# Shaping a minibinder against an archaeal WGR domain

The target is a WGR domain-containing protein from a Thorarchaeota archaeon.

Target sequence: MGTNSKSTGQLIQVNPINGTQQFWNGELNGKSVTIHFGKVGTPGHRGSREFPSANAAEQFLALRVRQKLEEGYKPLPLRNNRR

Starting binder: MAKELKISIEEFMKLIEEAESPEELRQKMKKKIREQSGDEDLTDDQAEDMVDLIAGQVAKEIAFMTGLDFVVEEDESELVEFIYEKIKKLAKKQ

A model of the two together, with the target as the first chain:
Amino acid sequence: MGTNSKSTGQLIQVNPINGTQQFWNGELNGKSVTIHFGKVGTPGHRGSREFPSANAAEQFLALRVRQKLEEGYKPLPLRNNRR
Amino acid sequence: MAKELKISIEEFMKLIEEAESPEELRQKMKKKIREQSGDEDLTDDQAEDMVDLIAGQVAKEIAFMTGLDFVVEEDESELVEFIYEKIKKLAKKQ
């Protein structure tokens, strides 16, 4: 992989009423943050914002990850599948 | 392929001109994002998150184009209001 971008990894939220799942992830590339989100199983949507510095972009993305976890999104397990 | 959601400077300026308040601007931006997405299942939280992201990006683009030094706060609870007031003030001075 050799890119300079960093990823938050996939965050997943399950709607307990109808069982739909939505994903969220962020990608840091220099001074830019790209947010990718949507319904699991679809290509989803994306939006981007460029910040004054790489540090500002990183701080923003870290804050957004924290907020998504507080909203009930959970990280997708790496390889730890259930039996 | 993920669909890119964005609002051009031209579109943003039209939304601001039509809006009578920051709240109305936020509503117009959410509507625009939903239309672009083509996704009727887009949640209000998702639309709100994207409004905050796009508002920051467009403000930066406007500042770059105009040479104005916008102070864009990272606290997004007031970002749309801040941008609305700044742009309305500039439009009124012309």

Every structure and binding outcome here comes from a computed prediction of the interface, not from measurement.

## Helix 3 and the N-terminal segment

The first variant is L5→R/L42→F/D49→K/L53→Q. Binder L5 and L42 rest on target F37, D49 pairs with target K68, and L53 covers target I35 and F60. It comes out far behind the starting baseline in the prediction. No reliable pose emerges; plausibly, polar groups suit the hydrophobic patch poorly and the lysine repels target K68.

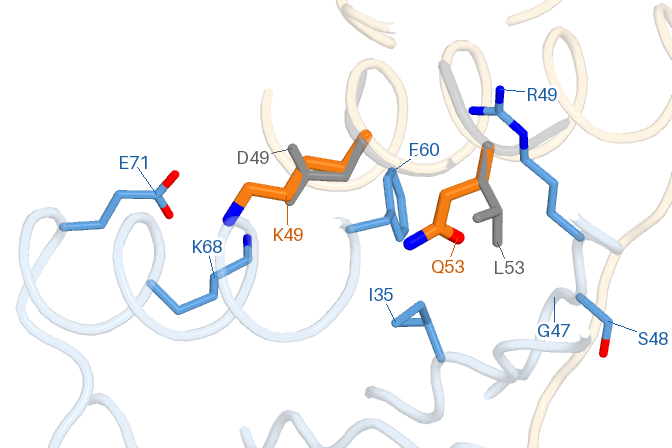
L53→Q/D49→K laid onto the earlier pose near target I35, F60 and K68, with old side chains gray, new ones orange and target residues blue. Dashes in these pictures mark polar contacts in a single prediction; some don't hold up in repeat predictions, and the text doesn't count them.

In M50→L/K60→Y, the methionine starts against target F37 and G47, and the lysine is salt-bridged to target E50. Predicted binding is essentially unchanged, so the baseline stays. Leucine keeps target F37 and tyrosine still meets target E50, suggesting the salt bridge is dispensable.

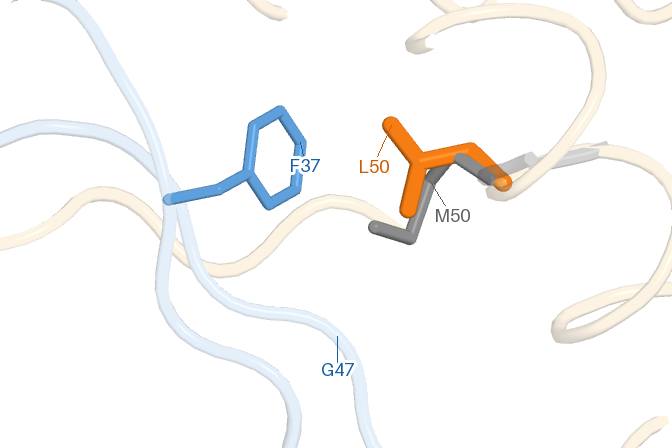
M50→L beside target F37 and G47.

L5→E/Q46→M replaces a leucine lying on target F37 and H45 and a glutamine hydrogen-bonded to target Q22. The variant underperforms in silico. Glutamate keeps the backbone bond to target R46 but leaves F37, while methionine gives up the bond to target Q22. Either loss could matter.

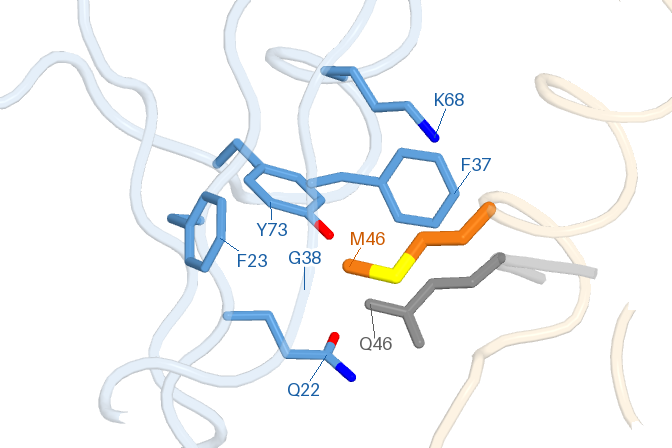
Q46→M near target Q22 and F37.

## The loops around target F37 and H45

In M1→L/L42→F/T43→I/V72→I, only L42 starts with a substantial contact, to target F37. This set is predicted to impair binding. Phenylalanine reaches target H45 as well as F37 and the others stay peripheral, so the contacts do not explain the decline.

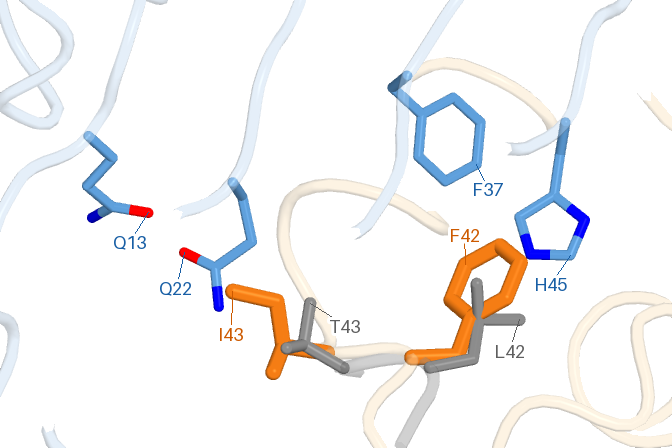
L42→F/T43→I near target Q13, Q22, F37 and H45.

Next is M1→V/A2→T/T43→H/E74→T, where A2 sits against target H45 and R46 and the rest only graze the surface. It is predicted to bind worse. Binder T2 bonds to the backbone of target P43, and the new histidine meets target Q22. However, binder D41 loses its salt bridge to target K39, one possible cost.

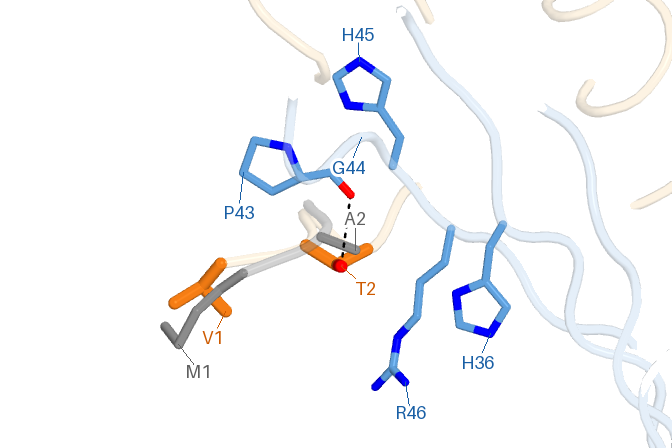
A2→T/M1→V near target P43, H45 and R46.

L42→I/Q46→S alters two neighbors of target F37, the glutamine also bonding to target Q22. The prediction is level with the baseline, which is retained. Both replacements still touch target F37, and the Q22 bond disappears, so it seems inessential.

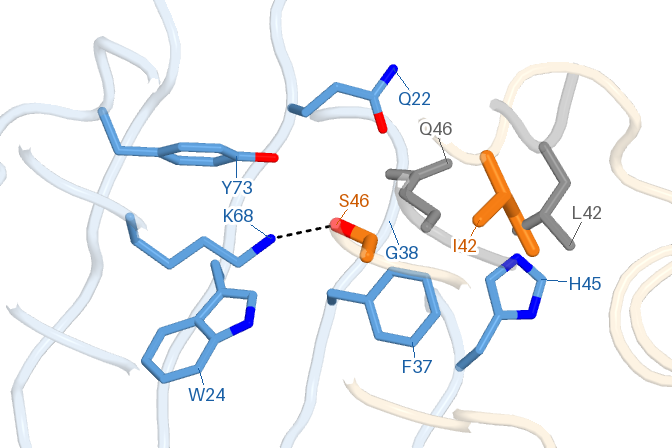
Q46→S/L42→I near target Q22, F37 and H45.

## Helices 3 and 4 across the target's sheet and helix

L42→V/L53→V/V72→H/L79→P shortens the leucines on target F37 and on the I35/F60 patch, and changes two residues that skim target R49. Predicted binding holds about steady, and nothing is carried forward. V53 loses target I35, but binder M50 picks it up, perhaps compensating.

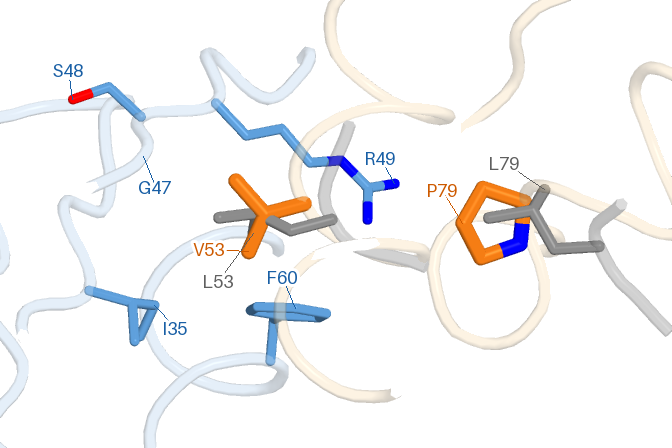
L53→V/L79→P near target I35, R49 and F60.

In E4→P/S37→Y/M50→E/D52→S, the main existing contacts are E4 with target R46 and M50 with target F37 and G47. The variant is predicted to bind far worse. It has no dependable docked arrangement. Burying a charge at binder position 50 is a likely liability, though proline could also distort the N-terminal backbone pairing.

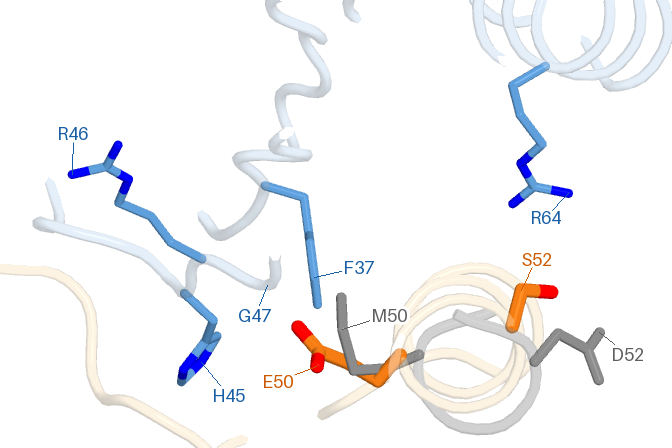
M50→E/D52→S near target F37, G47 and R64.

M29→Q/E76→A/L79→S/F82→H includes one firm interface residue, E76, which pairs with target R49 and R64. It comes out behind in the prediction. Alanine retains a contact with target F60 but cannot form salt bridges, and the other mutations may weaken the binder's own fold.

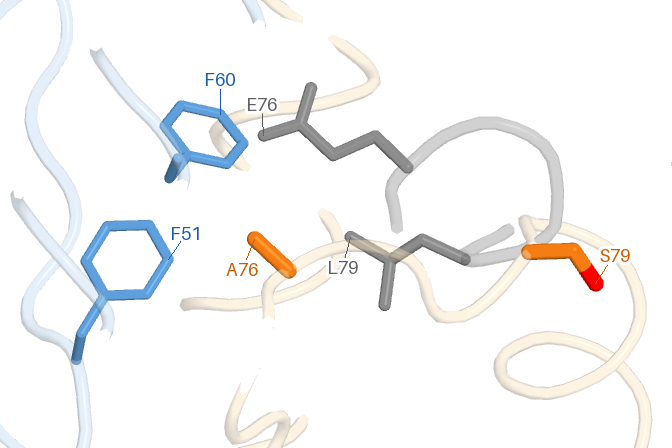
E76→A/L79→S near target F51 and F60, with the old binder laid onto the new pose.

D52→L/E73→D changes residues that only brush target R49 and, for D52, R64. This variant outperforms in silico and becomes the baseline. L52 lies against target F60 and R64, with its backbone hydrogen-bonded to target R49, while binder D49 gains bonds to target W24 and R64. D73 makes no lasting contact, so added hydrophobic coverage is the likelier explanation, although neither mutation is tested alone.

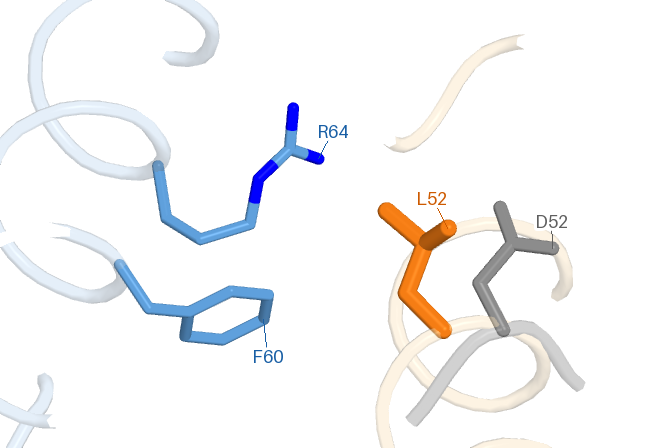
D52→L beside target F60 and R64.

## The polar rim and flanking loops

D49→E/Q57→N lengthens the acid held by target W24, R64 and K68, and shortens the amide bonded to the backbone of target E50. The pair is predicted to impair binding. Those bonds survive, but binder L5 loses target F37 and binder M50 loses target I35. The altered lengths may shift how the binder seats.

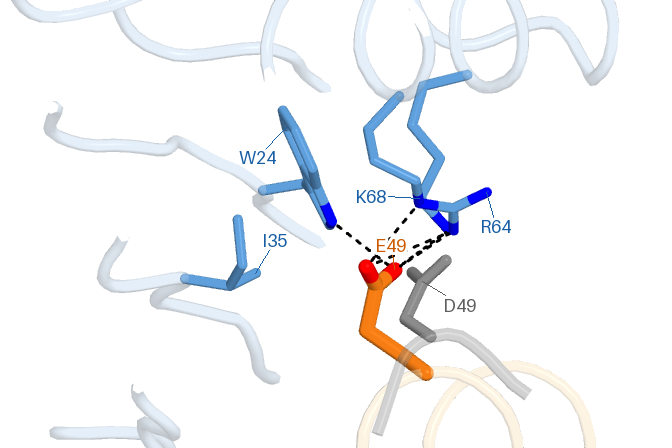
D49→E among target W24, I35, R64 and K68.

In A2→P/L42→V/D45→S/V72→K, A2 starts on target H45 and R46, L42 on target F37, and D45 beside the like-charged target E71, while V72 is peripheral. The variant comes out ahead in the prediction, and all four mutations join the baseline. Proline adds target H36, V42 keeps target F37, and serine hydrogen-bonds to target K68 and E71. Relief of charge repulsion and broader packing may both contribute.

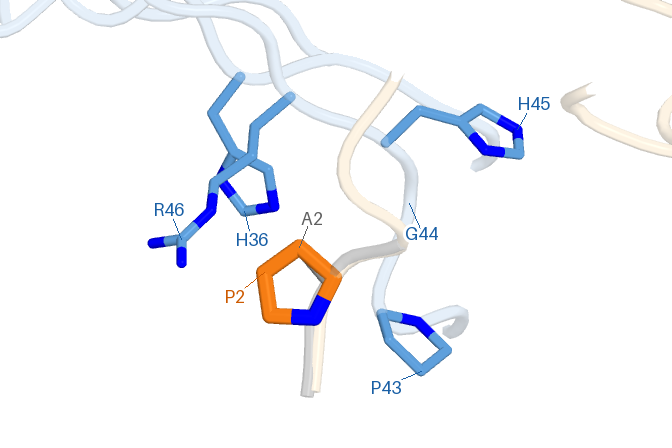
A2→P near target H36, H45 and R46.

Q46→D/E76→A replaces a glutamine now bonded to target Y73 and the glutamate paired with target R64. It underperforms in silico. D46 gains a salt bridge to target K68, but A76 disengages and binder L5 loses target F37, H45 and R46. Those losses probably outweigh the new ion pair.

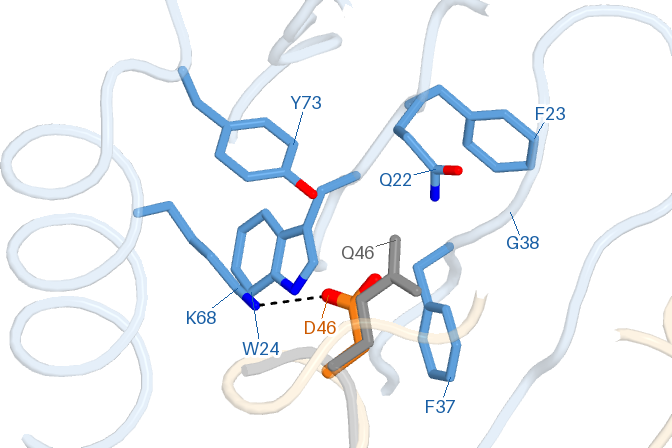
Q46→D near target F37, K68 and Y73.

## Along helix 3 and its neighbors

L53→V/Q57→E/K60→R/V71→L involves the leucine on target I35 and F60, two partners of target E50, and a valine on target P52. The combination is predicted to bind worse. The helix 3 replacements keep their partners, but L71 only skims target P52 and binder S37 leaves target H45. Looser packing, or a new acid near target E50, could be responsible.

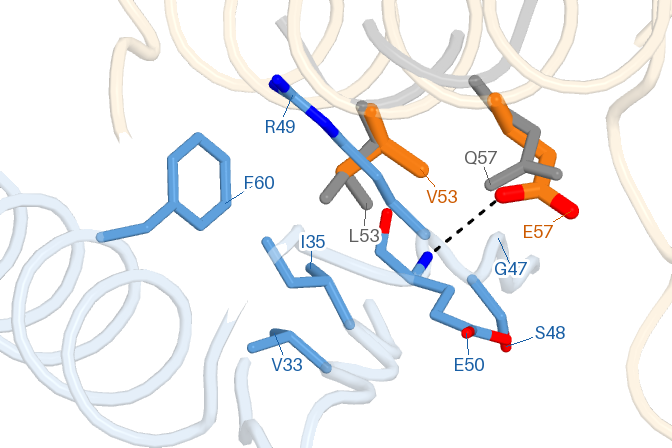
L53→V/Q57→E near target I35, R49, E50 and F60.

I54→V/E76→A changes a residue without stable target contact and, again, the acidic partner of target R64. It falls behind in the prediction. Binder E48 takes over that salt bridge, but L5 again loses its contacts. Every variant containing E76→A trails its baseline, which suggests the glutamate matters, though it never changes alone.

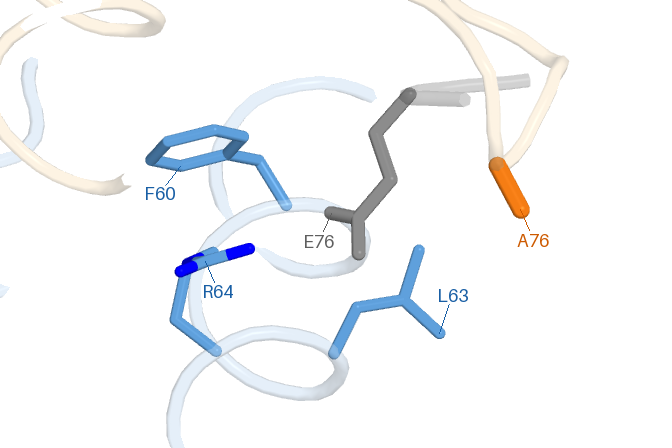
E76→A near target F60, L63 and R64.

P2→L/K3→G/D41→Y/M50→Y alters the segment running along target G44 to R46, the acid paired with target K39, and the methionine on target I35, F37 and G47. It underperforms by a wide margin in silico. The binder docks differently: the first three replacements make little or no contact, and Y50 meets target F37 and H45. Tyrosine may be too bulky for the methionine's site, and glycine may loosen the N-terminus.

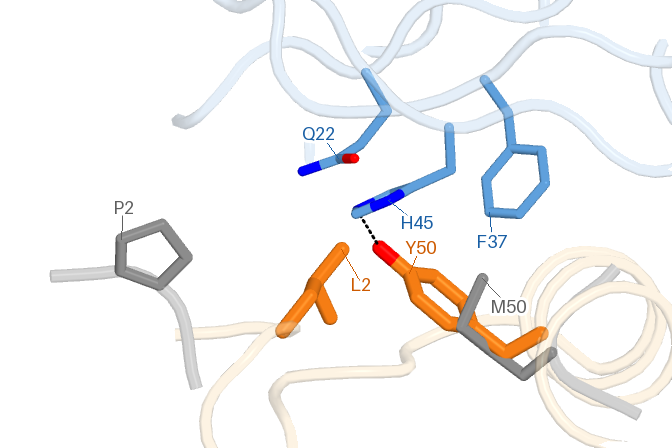
M50→Y/P2→L near target Q22, F37 and H45, with the old binder laid onto the new pose.

In E48→D/Q57→H, binder E48 grazes target R64, while Q57 lies along target R49 and bonds to the backbone of target E50. These mutations are predicted to impair binding. Histidine trades those contacts for a bond to the backbone of target S48, and distant binder L5 disengages, possibly reflecting a shift in seating.

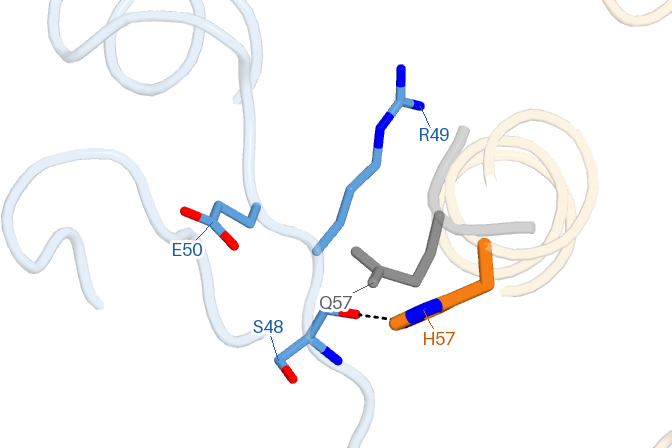
Q57→H beside target S48, R49 and E50.

## The whole interface

The best design carries A2→P/L42→V/D45→S/D52→L/V72→K/E73→D and is predicted to bind far better than the start.

Final binder: MPKELKISIEEFMKLIEEAESPEELRQKMKKKIREQSGDEDVTDSQAEDMVLLIAGQVAKEIAFMTGLDFVKDEDESELVEFIYEKIKKLAKKQ

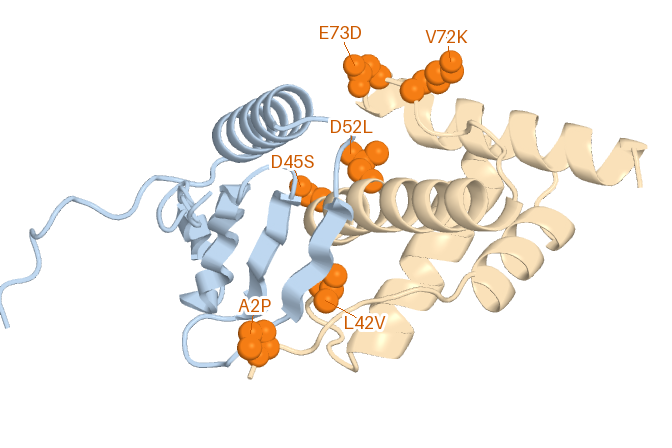
The final complex, with the target pale blue, the binder pale orange and side chains that differ from the start as orange spheres.

The predictions favor a hydrophobic face on helix 3, with binder M50, L52 and L53 covering target I35, F37 and F60. Leucine appears tolerated at binder position 50, whereas variants with glutamate or tyrosine there, or glutamine at 53, fare far worse. Binder position 42 accepts leucine, isoleucine or valine against target F37.

Around that face, they favor polar side chains of suitable length and charge: aspartate at 49 for target W24, R64 and K68, glutamate at 76 for target R64, glutamine at 57 for the backbone of target E50, and neutral serine at 45 beside target E71. At the binder's N-terminus, they favor P2 against target H36, L5 against target F37, and backbone pairing with target G44 and R46.

Because the mutations come in groups, these preferences are inferences. They argue against charges on the hydrophobic patch, like charges facing each other, and changes that gain a local bond while pulling binder L5 off the target.